# Mutating a nanobody against the penicillinase repressor

The target, the penicillinase repressor from Bacillota: MPKQNNRFELTERELDILNILWSAEKPLLASDIPKIDSSISINTAQAVLRNLLKKKLIEVSDIVYSGTVLSRRYKPTISSHDFFLKQFVRQFQNLNKGISTPTIVATLLEHEKNEEAIIEELEKMLEERKKLLKEGN

The starting binder, a nanobody (VHH): EVQLVESGGGLVQAGGSLRLSCAASGSISGAAYVGWYRQAPGKQRVVVASIGSDGNTIYSNSVKGRFTISRDNAKNTVYLQMNSLKPEDTAVYYCWLWYSSTGEYWGQGTQVTVSS

Modelled complex:
Amino acid sequence: MPKQNNRFELTERELDILNILWSAEKPLLASDIPKIDSSISINTAQAVLRNLLKKKLIEVSDIVYSGTVLSRRYKPTISSHDFFLKQFVRQFQNLNKGISTPTIVATLLEHEKNEEAIIEELEKMLEERKKLLKEGN
Amino acid sequence: EVQLVESGGGLVQAGGSLRLSCAASGSISGAAYVGWYRQAPGKQRVVVASIGSDGNTIYSNSVKGRFTISRDNAKNTVYLQMNSLKPEDTAVYYCWLWYSSTGEYWGQGTQVTVSS
Repeated sequence: MPKQNNRFELTERELDILNILWSAEKPLLASDIPKIDSSISINTAQAVLRNLLKKKLIEVSDIVYSGTVLSRRYKPTISSHDFFLKQFVRQFQNLNKGISTPTIVATLLEHEKNEEAIIEELEKMLEERKKLLKEGN
Repeated sequence: EVQLVESGGGLVQAGGSLRLSCAASGSISGAAYVGWYRQAPGKQRVVVASIGSDGNTIYSNSVKGRFTISRDNAKNTVYLQMNSLKPEDTAVYYCWLWYSSTGEYWGQGTQVTVSS
């Protein structure tokens, strides 16, 4: 079994529900989830939402009536873009024992259709970063 | 108020294909999800395919790999491509727009009948 020390190590159902929340772009009730994906029961949705709250990947947005009962609506705390980018970086750092950051960047550039434009953008970012490092002195 | 009109249903032999269309009277770009439900005789209406505002798609296990949902926000139209149809796919298919917990809009349904 994999170790469970990382809030970004999700079960399949946790990722399923997080994707549903990301794609909705609005807060959802637990009862909304079975309406969107019939493979997820209300009981599963409630259990998974509790785990995602514990991992701080979602938060309670507000409380509204669902029928006659006050119910929580949930929203993500992090965008799907940021989540997957951070997960990629973390996985890469765990495997990267002989590969330097410049080598990674060079390899990514080899797969870009508009490499020259990307290089110019990176140059601007690097100059900004150098300024920040100097001012930290 | 958004009105939804389905088309493309009909009778088809098992193994065949149909493409359902759903024309909306207004913009669908604000819906959190759009999708297709179906209701077989004597059964509850269930979602078989849905697509979020970002284009992420969700399918029931019974249709995964055979059905494809898509949306054309510019035409305010939702599609369901149904391949490798089976007799158990026989149902009334409903187009569905969903705006979180506060708003759902339904079409009148289109009959799909798959003969063995």

The site spans two helical stretches of the target, one carrying Ile20, Ser23 and Ala24, the other Asp32, Lys35 and Ile36. The loop between them supplies Glu25, Lys26 and Leu28, and the following loop adds Asp37 and Ser38. The binder's CDR1 and CDR2 meet the first helix, while CDR3 reaches the connecting loop and the second helix. The framework takes part too, through Tyr37 and Val47.

Residues are numbered sequentially along each chain, without an antibody numbering scheme. All structures and changes in binding here come from computation, not experiment. Each variant is built from and compared with the incumbent, the best design up to that point.

## Glu104 to Gly

Mutating Glu104 to Gly in CDR3 has a strongly negative predicted effect. The glutamate only grazes target Lys35, yet without it the binder cannot be placed reliably. Its negative charge may attract the lysine even without close contact, or glycine may leave the loop too flexible.

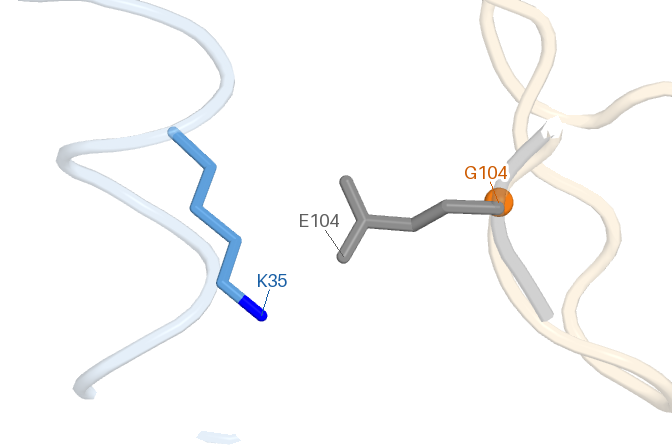
Binder Glu104 to Gly near target Lys35, overlaid on the earlier pose, with the old side chain in gray, the new residue in orange and the target in blue. These views use one predicted model apiece and draw its polar contacts as dashes; some don't hold up in repeat predictions, and the text doesn't count them.

## Asp54 to Ser

With Asp54 changed to Ser in CDR2, the nanobody is much less likely to bind, by the model. The aspartate rests against target Ser23 and hydrogen bonds to it, whereas the variant has no dependable binding geometry. Serine can also form hydrogen bonds, so the reach or charge of the carboxylate probably matters.

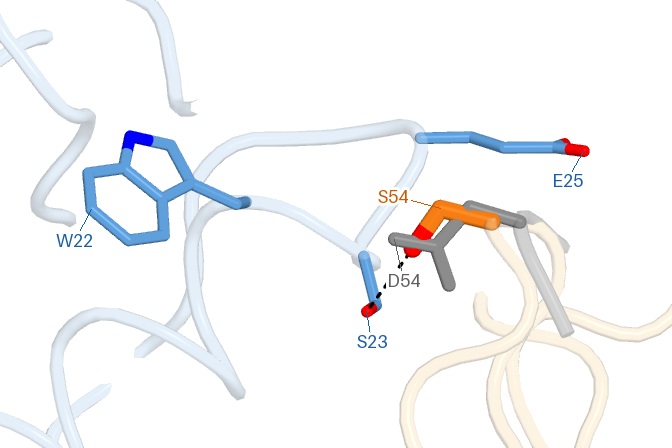
Binder Asp54 to Ser, with target Trp22, Ser23 and Glu25.

## Ser53 to Tyr

Ser53 to Tyr, next door in CDR2, is computed to be unfavorable. The serine makes a backbone-to-backbone hydrogen bond with target Ser23, and its hydroxyl bonds to that residue's backbone and to target Glu25. The variant's placement is uncertain, but a rigid aromatic ring may fit poorly among these polar partners.

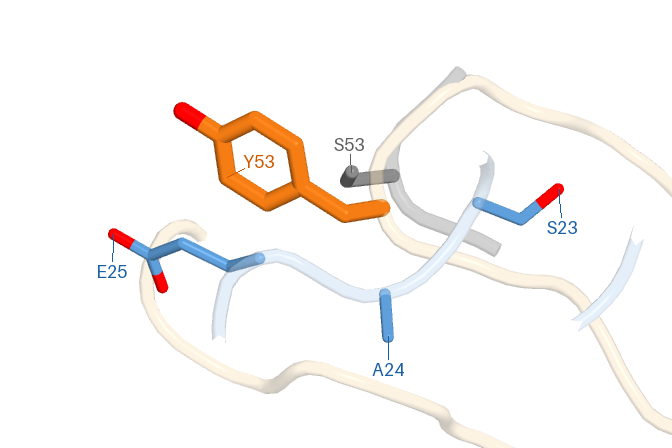
Binder Ser53 to Tyr, with target Ser23, Ala24 and Glu25.

## Tyr33 to Thr

The modelled interaction gets far weaker when Tyr33 in CDR1 becomes Thr. The tyrosine lies against target Ile20, Ser23, Ala24 and Ile36, bridging both helices, and hydrogen bonds to the Ile20 backbone. No convincing complex emerges with threonine, which is presumably too short to cover this largely nonpolar patch.

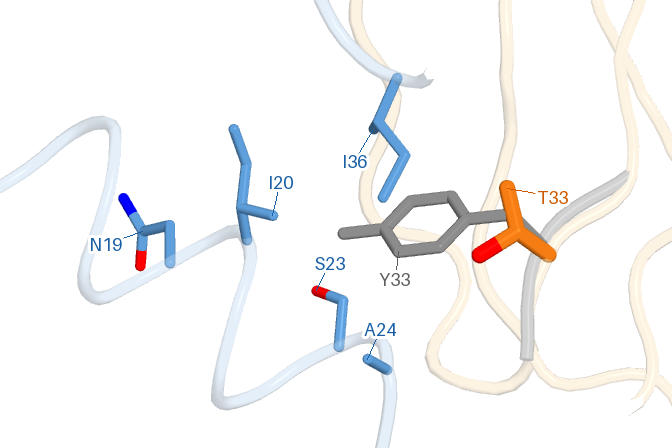
Binder Tyr33 to Thr, overlaid on the earlier pose, with target Asn19, Ile20, Ser23, Ala24 and Ile36.

## Ile58 to Leu

Ile58 to Leu in CDR2 is predicted to be very harmful. Isoleucine sits against target Ile20 and Asp37, and with leucine the model cannot settle on a placement. The two residues are isomers of similar hydrophobicity, which suggests that the position of the branch matters here.

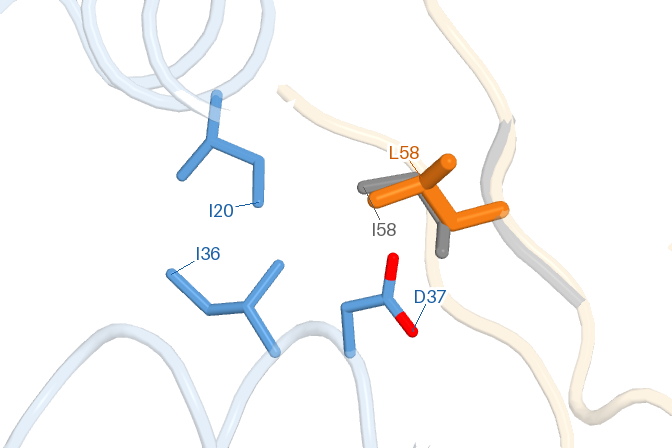
Binder Ile58 to Leu, overlaid on the earlier pose, with target Ile20, Ile36 and Asp37.

## Ile58 to Trp

Changing Ile58 to Trp is computed to be highly unfavorable. The fit against target Ile20 and Asp37 gives way to an uncertain arrangement. An indole offers more nonpolar surface, but it is probably too bulky for the space isoleucine occupies.

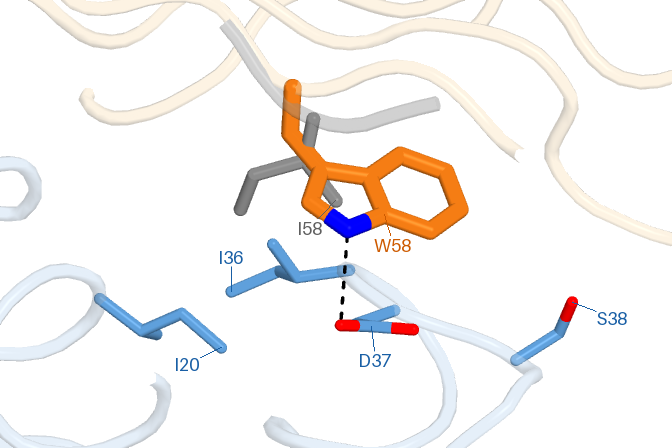
Binder Ile58 to Trp, with target Ile20, Ile36, Asp37 and Ser38.

## Asp54 to Ile

For Asp54 to Ile, the predicted effect is negative. A hydrocarbon side chain cannot reproduce the aspartate's hydrogen bond to target Ser23, and the variant is not docked with any certainty. Leaving that target hydroxyl with one partner fewer is a plausible cost. The starting design remains the incumbent.

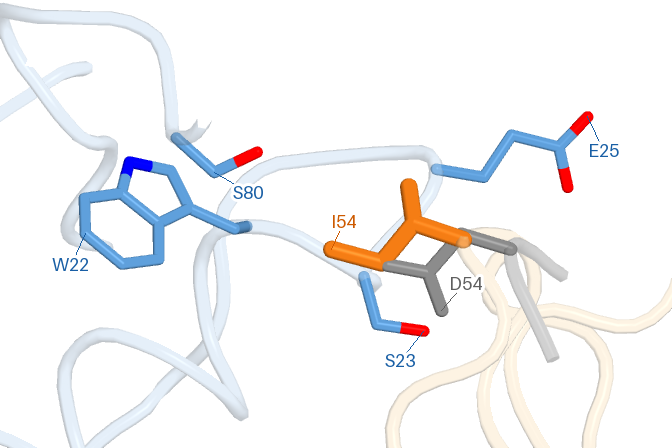
Binder Asp54 to Ile, with target Trp22, Ser23, Glu25 and Ser80.

## Thr102 to Ser

Thr102 to Ser in CDR3 makes the nanobody more likely to bind, by the model, and this variant becomes the incumbent. Neither residue keeps a consistent contact with the target, so contacts do not explain the gain. Removing a methyl group might act indirectly on the loop's shape.

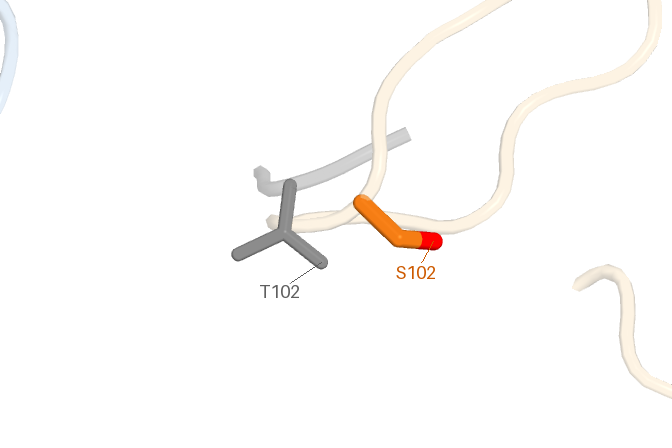
Binder Thr102 to Ser, with no target residue near enough to show.

## Ser53 to Arg

The modelled interaction gets stronger with Ser53 to Arg, which is carried forward alongside Ser102. The backbone-to-backbone bond with target Ser23 survives. The serine hydroxyl's bonds, here to target Glu25 and the backbones of Ser23 and Ala24, are exchanged for a salt bridge with Glu25. Unlike tyrosine, arginine is flexible and complements the glutamate's charge, which may be why this large residue suits the position.

Other contacts shift and may contribute. Binder Ala32 now touches target Lys26, the backbone of binder Tyr99 hydrogen bonds to that lysine, and binder Ser101 bonds to target Asp32. A backbone hydrogen bond from binder Gly30 to target Lys26 is lost.

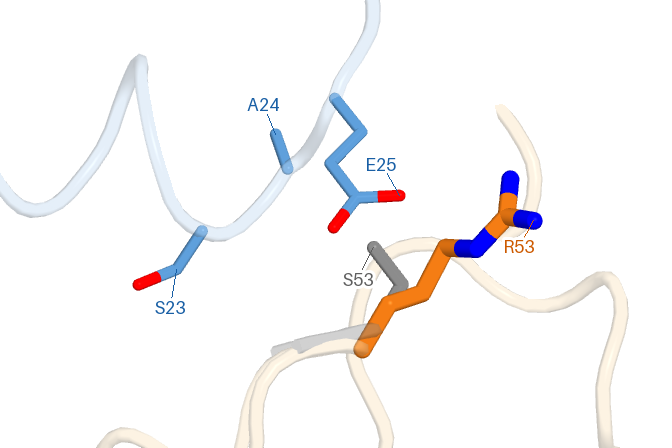
Binder Ser53 to Arg, with target Ser23, Ala24 and Glu25.

## Asp54 to Leu

Asp54 to Leu is predicted to be severely harmful. The incumbent's aspartate still touches and hydrogen bonds to target Ser23, while the variant yields no trustworthy complex. Leucine roughly resembles aspartate in shape, so the result points to a need for the carboxylate's chemistry.

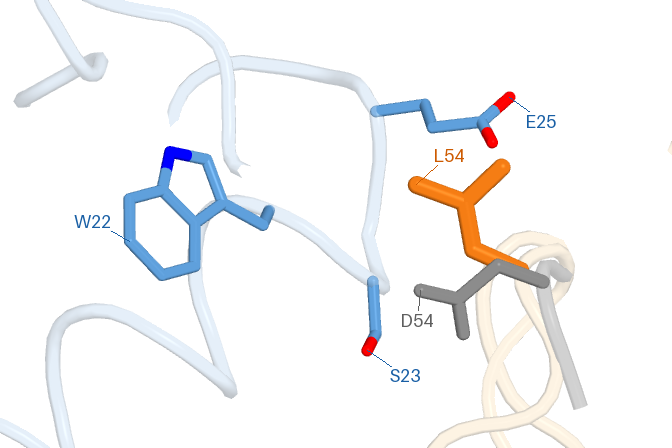
Binder Asp54 to Leu, overlaid on the earlier pose, with target Trp22, Ser23 and Glu25.

## Trp98 to Phe

In CDR3, Trp98 to Phe is computed to be favorable, and it joins Arg53 and Ser102 in the incumbent. Both aromatic side chains lie against target Leu28 and Asp32. The difference appears nearby, where binder Glu104 now presses against target Lys35 and forms a salt bridge. The smaller ring may preserve the useful packing while letting that charged pair approach.

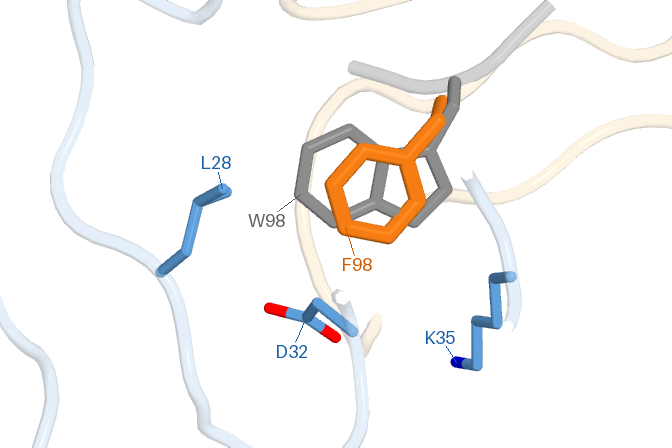
Binder Trp98 to Phe, with target Leu28, Asp32 and Lys35.

## Asp54 to Leu

On the incumbent carrying Phe98, Asp54 to Leu makes the modelled interaction much weaker. This time the contacts can be read: leucine stays against target Ser23 but lacks the hydrogen bond, and binder Arg53 no longer lies along target Glu25. Filling the space is apparently not enough, and the aspartate may also help to orient its arginine neighbor.

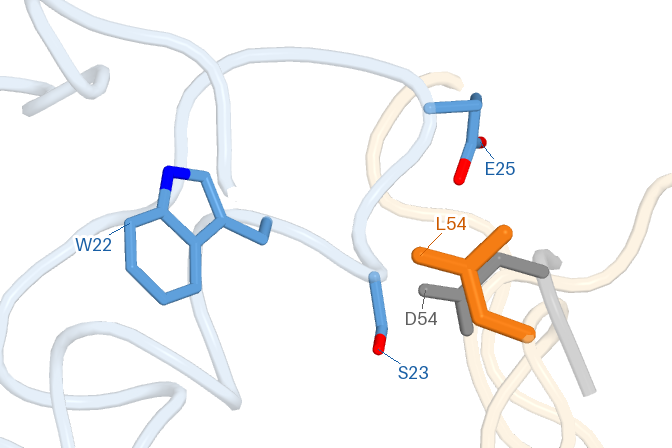
Binder Asp54 to Leu, with target Trp22, Ser23 and Glu25.

## Asn56 to Lys

Asn56 to Lys in CDR2 is predicted to be harmless but no real help, so the incumbent stands. Asparagine hydrogen bonds to target Ser23, whereas lysine only brushes target Asn19, Ser23 and Ser80. This particular hydrogen bond seems dispensable, although it has the same partner as that of binder Asp54.

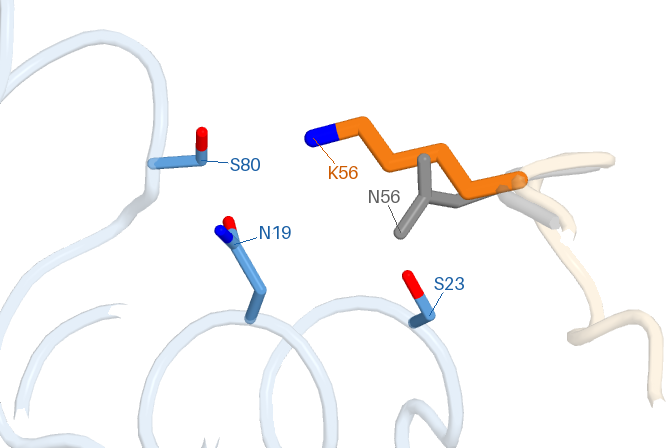
Binder Asn56 to Lys, with target Asn19, Ser23 and Ser80.

## Tyr33 to Ile

Mutating Tyr33 to Ile leaves the nanobody far less likely to bind, by the model. The binder adopts a different pose, in which residue 33 meets target Val60 and Asp62 instead of Ile20, Ser23, Ala24 and Ile36. Together with the threonine result, this suggests that a short branched residue, polar or not, cannot replace tyrosine's ring and distant hydroxyl.

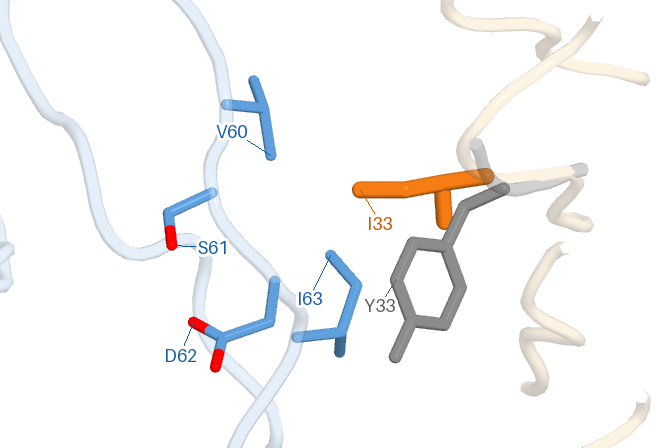
Binder Tyr33 to Ile, with the old binder overlaid on the new pose beside target Val60, Ser61, Asp62 and Ile63.

## Gly52 to Tyr

The predicted effect of Gly52 to Tyr in CDR2 is large and negative. Glycine makes only glancing contact with target Ser23, and the variant cannot be positioned with confidence. There may be no room for a ring so close to the helix, or the loop may need glycine's backbone freedom.

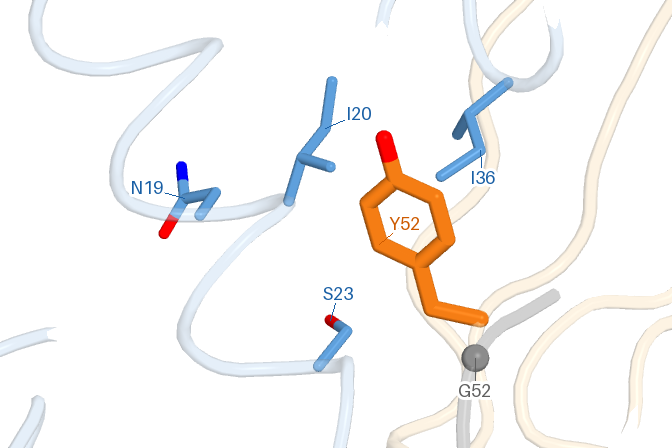
Binder Gly52 to Tyr, with target Asn19, Ile20, Ser23 and Ile36.

## Ile58 to Met

Ile58 to Met is computed to be strongly unfavorable. Methionine keeps the contact with target Ile20 but trades Asp37 for Ile36. Since leucine and tryptophan also fare badly, isoleucine's compact, beta-branched shape probably counts for more than hydrophobicity alone.

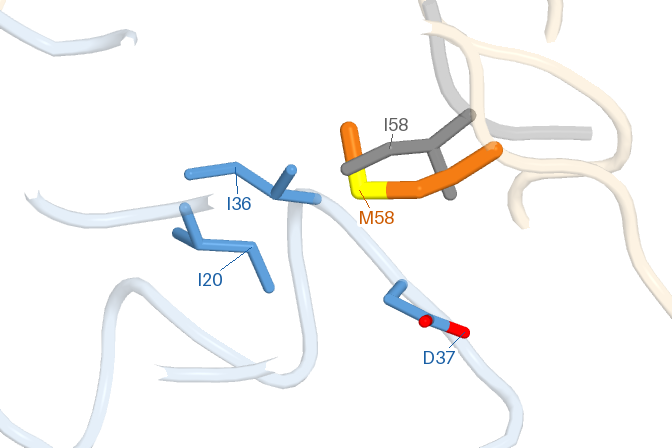
Binder Ile58 to Met, with target Ile20, Ile36 and Asp37.

## Asn56 to Arg

With Asn56 to Arg, the modelled interaction is essentially unchanged, and the mutation is not kept. In place of the hydrogen bond to target Ser23, arginine bonds to target Asn19 and Ser80 and lies across Trp22 and Ser23. Extra contacts need not bring a net gain: the cost of ordering and desolvating a long, charged side chain may cancel them.

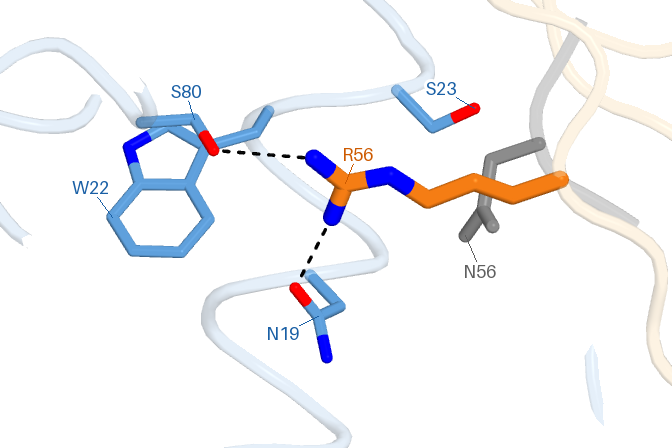
Binder Asn56 to Arg, with target Asn19, Trp22, Ser23 and Ser80.

## Gly30 to Leu

Gly30 to Leu in CDR1 is predicted to be very harmful. In the current incumbent, the glycine backbone once more hydrogen bonds to target Lys26, a residue that leucine merely skims. Glycine may permit a loop conformation that leucine cannot easily adopt.

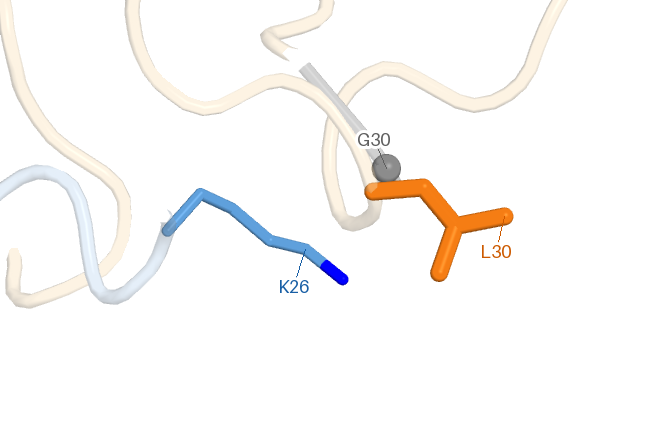
Binder Gly30 to Leu, with target Lys26.

## The resulting design

The best design overall combines Ser53 to Arg, Trp98 to Phe and Thr102 to Ser. By the model, it is far more likely to bind than the starting nanobody, though confidence in its predicted interface is only moderate.

Its sequence: EVQLVESGGGLVQAGGSLRLSCAASGSISGAAYVGWYRQAPGKQRVVVASIGRDGNTIYSNSVKGRFTISRDNAKNTVYLQMNSLKPEDTAVYYCWLFYSSSGEYWGQGTQVTVSS

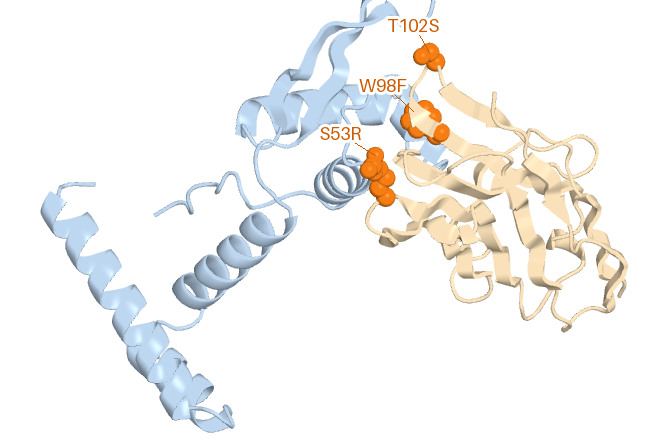
The whole final complex, with the target in pale blue, the binder in pale orange and the side chains that differ from the start as orange spheres.

## What this target wants from a binder

The predictions favor a binder with Tyr33 spanning the target's two helices, Ile58 against target Ile20 and Asp37, and the carboxylate of Asp54 bonded to target Ser23. Binder Tyr37, Val47, Ser50 and Trp96 also contact the target's Lys35 to Ser38 stretch, but no variant tests them.

Around this core, the model prefers complementary charges, with binder Arg53 facing target Glu25 and binder Glu104 facing target Lys35. In CDR3 it favors Phe over Trp at position 98, against target Leu28 and Asp32, and Ser over Thr at 102, for reasons the contacts leave open. Binder position 56 accepts Asn, Lys or Arg about equally.

The predictions argue against short branched replacements for the binder's Tyr33, serine or aliphatic residues at 54, tyrosine at 53, glycine at 104, and bulky side chains in place of Gly30 or Gly52. At Ile58, they disfavor even a swap as conservative as leucine.